# Fitting a nanobody to a bacterial DUF4258 protein

How can a binder meet a surface that mixes positive, negative and greasy side chains? On this bacterial DUF4258 domain-containing protein, a helical stretch rich in basic and aromatic residues adjoins strands bearing hydrophobic groups, with acids nearby. Every structure and outcome here is predicted by computer, and none is measured.

Target sequence: MKPIRLTKHARGYFERRGFTVDEVETAIRSETWQSAEKGRLECAREYEFGRDWNGCRYAWKKVNPIFVEEETEIVVITVYTFYY

Starting nanobody: EVKLVESGGGLVQPGGSLRLSCAASGSLSRFVIVGWYRQTPGKQRDLVADILDTGRAKYGDSVKGRFTISRDNTKNTVYLQMNSLKPEDTAVYYCYGDRLDYGEYWGQGTQVTVSS

The two are predicted to dock like this:
């Protein structure tokens, strides 16, 4: 399996967007990859959440990494999250 | 061998402006992320700004609205326009990049001092 590396840009969003490395890796390893802008790839995985986030309660969190597959590694450029 | 080299640092009065430049010795287009971090003695490097190859930028909270990052892939150069400078902006500013295939690159740093 190719190693997965999160850029500093992606890691800078851990707190603001509420995702973990494990959630990103699980999504990339488990979900179908789709095309994103500029030749990038994306996937998404839903997780049960059931807690407050930024003052509102949400049942679910979706983690949506945007990444590139290189010859020797997978590079995660950024990660989006959605709460609902 | 790819190197990032900063320029444009110096001494400036509060309220003043500086423009930092970071020249890449190779193609900047291979850098998926380029940006600027800063460090004061005894502290970790903090994000000032970064910009993706798509043009999307991110700023640290303390500089948002005062600093502007840009990249010019034809000149292989990243710029940081710093306006309304404050004494708190005094730091060593490092150019930073993440190059596909090779990972993270850092420049040598350039000193910015904001003092009356």
């Amino acid at each position: 399996m190719k190693p997965i590396r999160l850029t500093k840009h992606a890691r800078g969003y851990f707190e603001r967007r509420g995702f973990t490395v494990d959630e990103v890796e699980t999504a990339i390893r488990s979900e179908t990859w789709q095309s994103a802008e500029k030749g990038r790839l994306e996937c998404a995985r839903e997780y049960e959440f059931g807690r407050d986030w930024n003052g509102c309660r949400y049942a679910w969190k979706k983690v949506n990494p945007i990444f590139v597959e290189e010859e020797t590694e997978i590079v995660v450029i950024t990660v989006y999250t959605f709460y609902y | 061998e790819v190197k990032l080299v900063e320029s444009g640092g110096g001494l400036v009065q509060p309220g003043g402006s500086l423009r930092l430049s970071c020249a890449a010795s190779g193609s900047l287009s291979r850098f998926v992320i380029v940006g600027w971090y800063r460090q004061t003695p005894g502290k970790q490097r903090d994000l000032v700004a970064d910009i993706l190859d798509t043009g999307r930028a991110k700023y640290g909270d303390s500089v948002k609205g005062r600093f502007t990052i840009s990249r010019d892939n034809t000149k292989n150069t990243v710029y940081l326009q710093m306006n309304s400078l404050k004494p708190e902006d005094t730091a060593v500013y490092y150019c930073y990049g993440d190059r596909l295939d090779y990972g993270e690159y850092w420049g040598q740093g350039t000193q910015v001092t904001v003092s009356s």

Residues are numbered sequentially along each chain, without an antibody numbering scheme. Each design applies swaps to the incumbent, the best nanobody so far, and is compared with it.

## 1. Position 56

Q: What does R56→E do in the binder's CDR2 loop?

A: It ranks better and becomes the incumbent. Arginine hydrogen-bonds to target Y80. Glutamate keeps that bond, adds one to target H9 and forms a salt bridge with target R17. An acid probably suits this basic neighbourhood better than another positive charge.

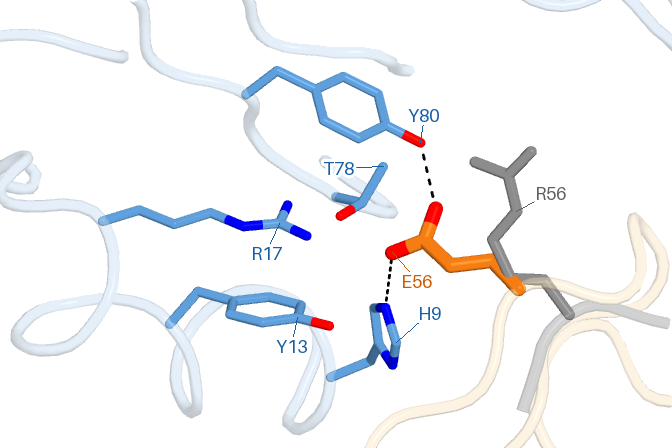
R56→E near target H9, R17 and Y80, with the old side chain gray, the new one orange and target residues blue. The close-ups each come from a single predicted structure, whose polar contacts are dashed; the description keeps to bonds found in a majority of the models.

## 2. Positions 32 and 98

Q: How do V32→W in CDR1 and D98→S in CDR3 fare together?

A: They rank far worse, with no reliable placement on the target. In the incumbent, V32 rests against target I77 and D98 only grazes target T7. Tryptophan may be too bulky, but either swap could be responsible.

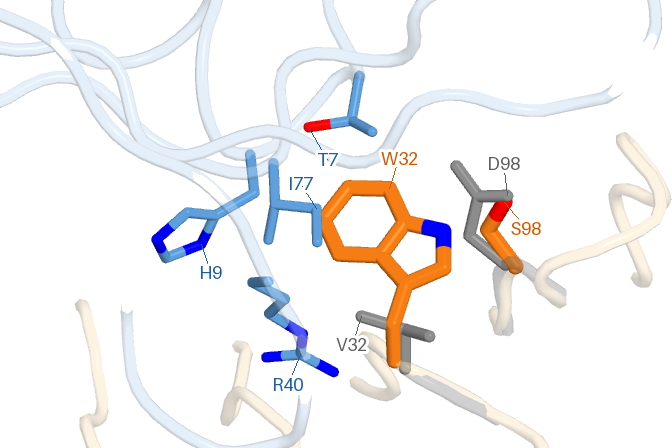
V32→W and D98→S, overlaid on the incumbent's pose near target T7 and I77.

## 3. Position 58

Q: What follows from K58→H in CDR2?

A: The design ranks far worse. Lysine lies against target H9 and Y13, while histidine hydrogen-bonds to Y13 but leaves H9. Binder L52 also loses target T78, and binder E104 its salt bridge to target K8. The rigid ring may shift the wider fit.

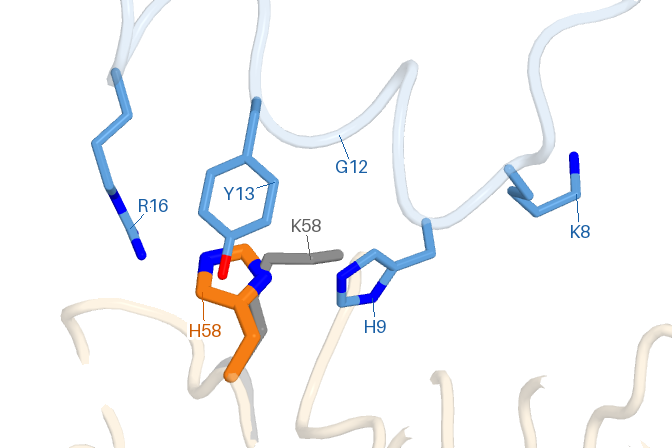
K58→H beside target H9 and Y13.

## 4. Position 100

Q: Does L100→V in CDR3 change the ranking?

A: It stays about level, so leucine remains. Both residues touch target V75 and hydrogen-bond through their backbone to target R5, but valine trades target I77 for E70. This smaller hydrophobic group appears adequate.

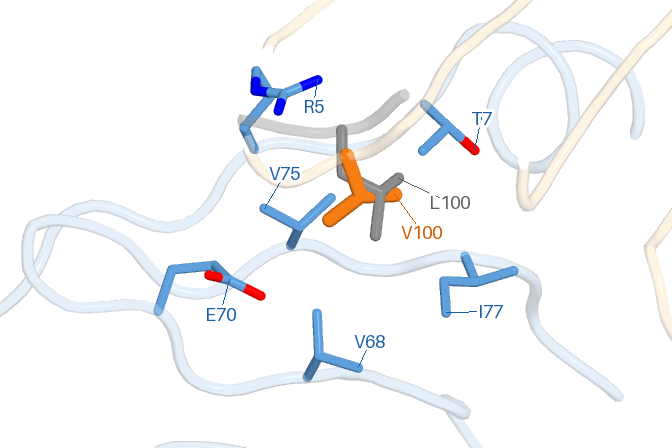
L100→V among target R5, E70, V75 and I77.

## 5. Position 58

Q: And K58→L?

A: This design ranks better and takes over as incumbent. Where lysine met target H9 and Y13, leucine nestles against G12, Y13 and R16, and the backbone of binder A57 gains a hydrogen bond to Y13. Leucine plausibly fits this helix face while removing a positive charge near the target arginine.

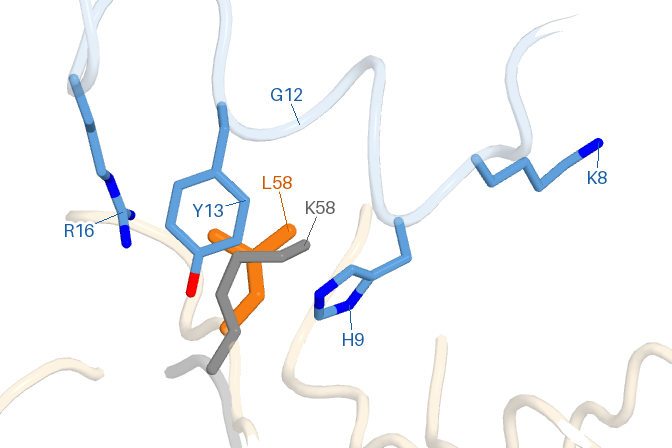
K58→L against target G12, Y13 and R16.

## 6. Positions 100 and 104

Q: What comes of pairing L100→A with E104→K in CDR3?

A: The pair ranks far worse. Alanine touches target V75 in place of I77. At 104, a salt bridge with target K8 gives way to a lysine close to the positive target R5. Reduced hydrophobic contact and charge repulsion could both contribute.

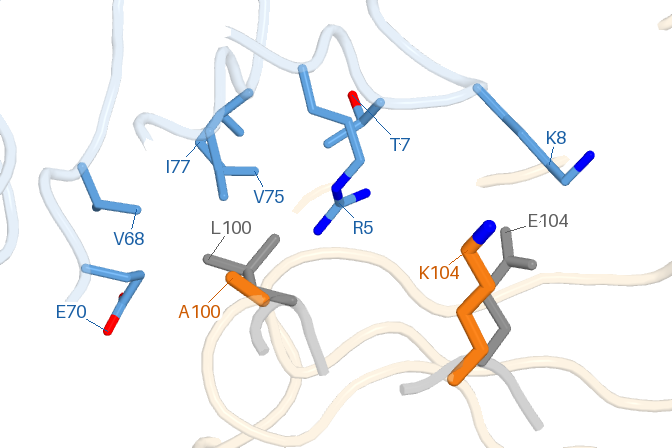
L100→A and E104→K near target R5, K8, V75 and I77.

## 7. Positions 56 and 100

Q: Where do E56→V and L100→E leave the binder?

A: Ranked far worse, and without a dependable predicted complex. Valine cannot make E56's hydrogen bonds to target H9, T78 and Y80 or its salt bridge to R17. Glutamate puts a charge where L100 met the greasy target I77. Either could be costly.

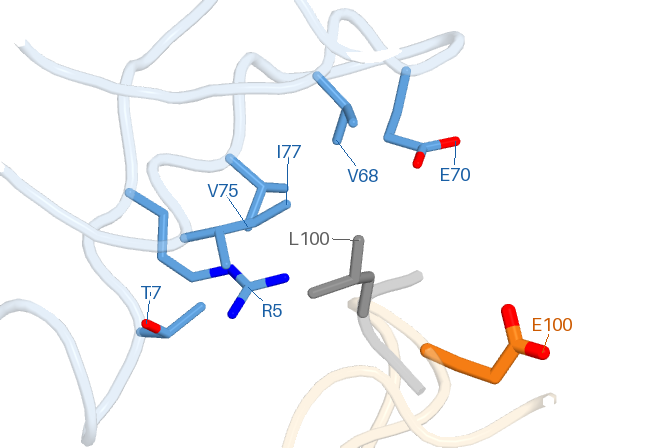
L100→E, overlaid on the incumbent's pose near target E70, V75 and I77.

## 8. Positions 52 and 54

Q: How does CDR2 take L52→M with T54→W?

A: The result ranks far worse. Methionine retains leucine's contacts with target H9, I77 and T78. Tryptophan keeps threonine's contact with target K38 and also reaches R40 and I66. These added contacts do not explain the drop, though crowding is possible.

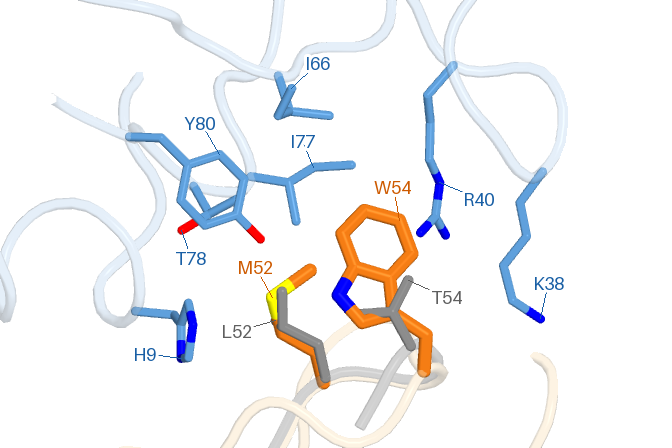
L52→M and T54→W near target H9, K38, R40, I66 and I77.

## 9. Position 55

Q: Does G55→A in CDR2 matter?

A: The ranking hardly moves, and glycine stays. Neither residue makes lasting contact with the target, and the loop seems to tolerate the added methyl group.

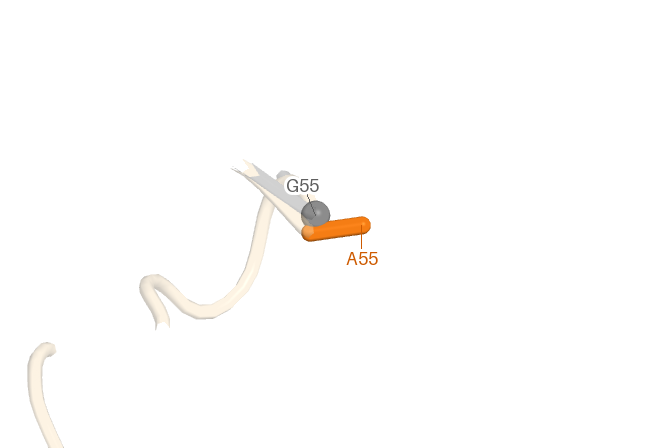
G55→A, with no target residue near enough to draw.

## 10. Position 52

Q: What about L52→Q alone?

A: It ranks worse. Glutamine hydrogen-bonds to target H9 and R40 and still touches I77, but gives up leucine's contact with T78. Binder E56 also loses its hold on target H9. The new polar bonds apparently fail to repay the disturbed packing.

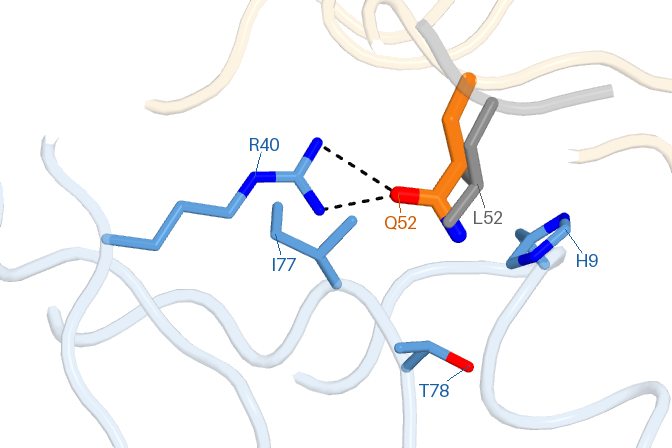
L52→Q among target H9, R40, I77 and T78.

## 11. Positions 33 and 53

Q: What happens with I33→S in CDR1 and D53→E in CDR2?

A: Together they rank far worse. Isoleucine sits against target T7 and H9, whereas serine scarcely brushes H9. Glutamate preserves aspartate's contact with target K38 and salt bridge to R40. The lost isoleucine is the likelier cause, though neither swap is tested alone.

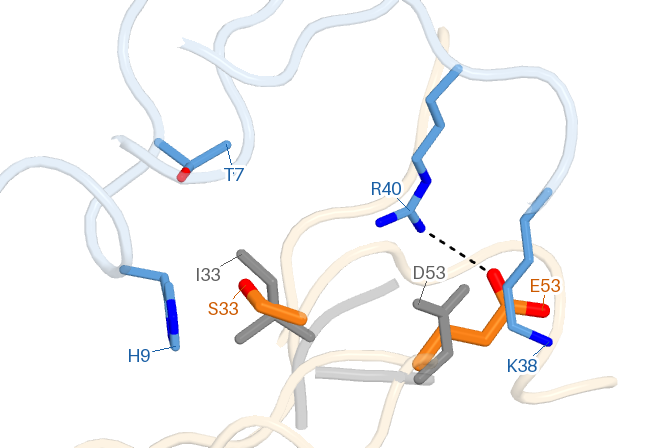
I33→S and D53→E near target T7, H9, K38 and R40.

## 12. Position 59

Q: How does Y59→D in CDR2 compare?

A: It ranks about the same and is not kept. Both residues hydrogen-bond to target R16 through the backbone, which may explain why the side chain matters little here. Binder L58 loses contact with R16 at no evident cost.

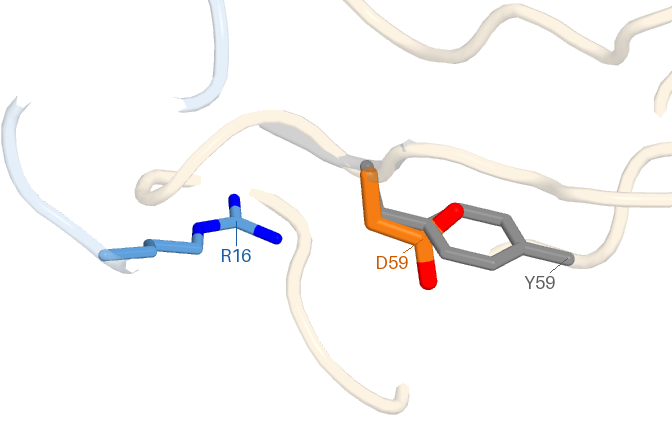
Y59→D beside target R16.

## 13. Positions 50 and 101

Q: What is the effect of D50→T in CDR2 with D101→S in CDR3?

A: The design ranks better, and both swaps enter the incumbent. Threonine keeps aspartate's hydrogen bond to target H9. D101 sat near the target acids E70 and E73, while serine still touches E70 and hydrogen-bonds to E73. Relief of repulsion is a reasonable inference, but the credit cannot be divided.

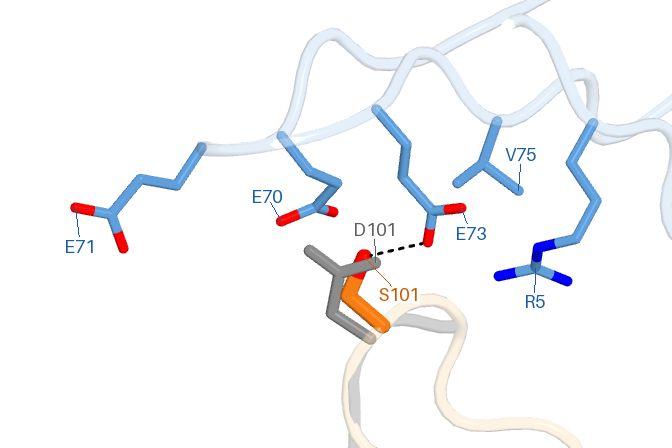
D101→S near target E70 and E73.

## 14. Position 54

Q: What does T54→Y do by itself?

A: It ranks worse. Tyrosine leans on target K38 just as threonine does, so the contacts offer no explanation. Given the earlier tryptophan design, large rings may fit poorly here.

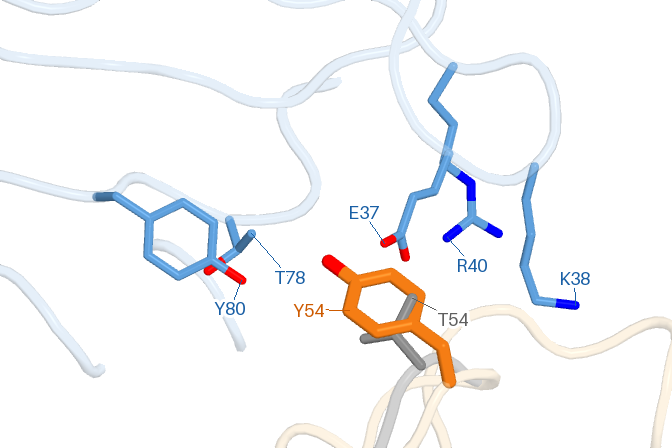
T54→Y beside target K38.

## 15. Position 101

Q: Does S101→M make a difference?

A: The two rank about equally, so serine stays. Methionine touches target E70 but lacks the hydrogen bond to E73, and binder L100 loses target V75. Serine's bond therefore looks dispensable, and avoiding a negative charge may matter more.

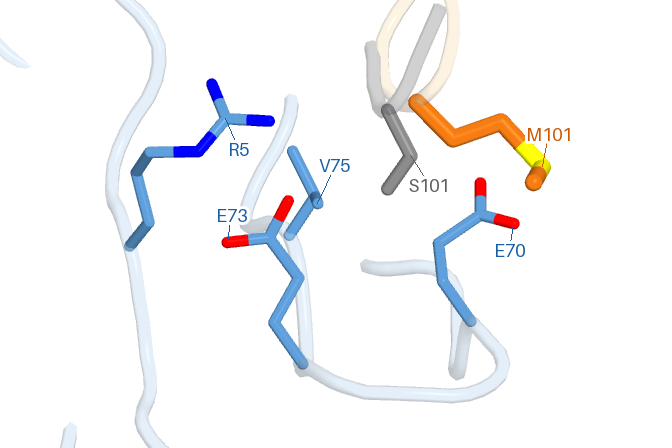
S101→M near target E70, E73 and V75.

## 16. Positions 52 and 58

Q: How do L52→I and L58→E perform?

A: This combination ranks far worse. Isoleucine keeps target H9 and I77 but misses T78. Glutamate forms a salt bridge with target R16 and retains G12 and Y13, yet loses leucine's contact with H9. Poorer packing at either position may outweigh the new charge pair.

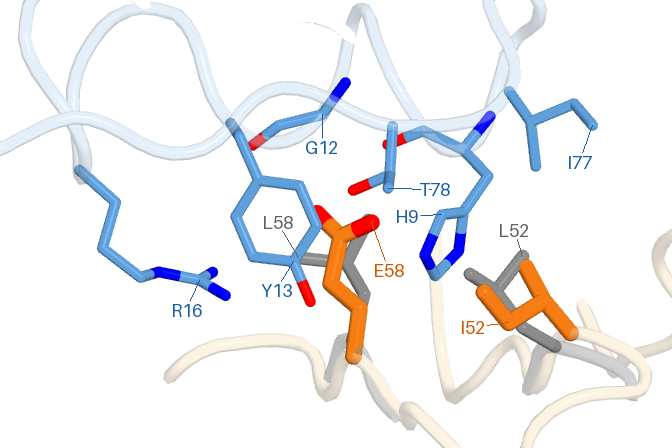
L52→I and L58→E near target H9, Y13, R16, I77 and T78.

## 17. Positions 53 and 59

Q: What results from D53→S with Y59→H?

A: A far worse ranking. Serine replaces the salt bridge to target R40 with a hydrogen bond, and its backbone bonds to target K38. Histidine keeps tyrosine's backbone bond to target R16. Since position 59 tolerated aspartate, the lost acid at 53 is the stronger suspect, though unproven.

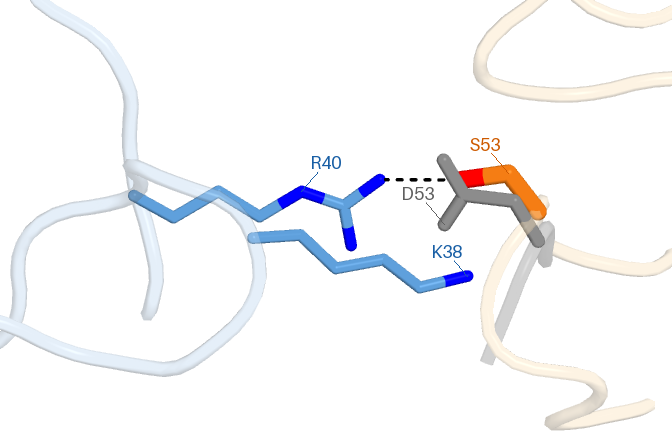
D53→S beside target K38 and R40.

## 18. Positions 50 and 101

Q: How do T50→V and S101→I turn out?

A: They rank far worse, leaving the incumbent in place. Valine touches target H9 but cannot hydrogen-bond to it, and binder E56 loses its own bond to H9. Isoleucine lies against target E70 and E73 without serine's hydrogen bond. Methionine was tolerated at 101, which points toward position 50, although isoleucine's branching could also hurt.

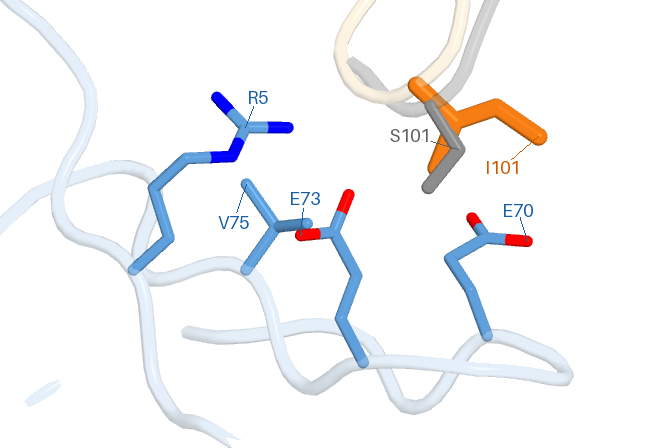
S101→I near target E70 and E73.

## What this target wants

The best overall is design 13, carrying D50→T, R56→E, K58→L and D101→S. It ranks far better than the start, with a confidently predicted interface.

Final nanobody: EVKLVESGGGLVQPGGSLRLSCAASGSLSRFVIVGWYRQTPGKQRDLVATILDTGEALYGDSVKGRFTISRDNTKNTVYLQMNSLKPEDTAVYYCYGDRLSYGEYWGQGTQVTVSS

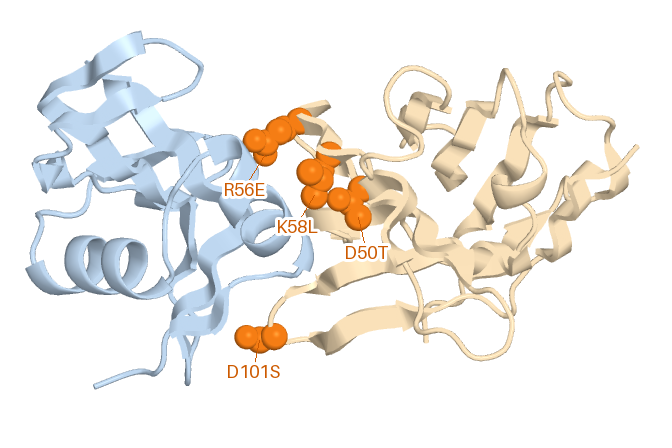
The final complex, with the target pale blue, the binder pale orange and the changed side chains as orange spheres.

The predictions favor an interface carried largely by CDR2 around target H9. The clearest preferences are for glutamate at binder 56, reaching target H9, R17, T78 and Y80, and for leucines at 52 and 58, against the target's strand and helix respectively. Position 100 takes leucine or valine by target V75, and 54 does better with threonine than tyrosine.

Paired swaps give weaker support for a hydrogen-bonding group at binder 50, hydrophobic V32 and I33, acids at 53 and 104 facing target R40 and K8, and an uncharged residue at 101.

The predictions disfavor positive charge at binder 56 or 58, histidine at 58, glutamine at 52 and large rings at 54. An acid at 101, beside target E70 and E73, is probably best avoided too. A new hydrogen bond or salt bridge does not guarantee a better rank, especially when existing packing is lost.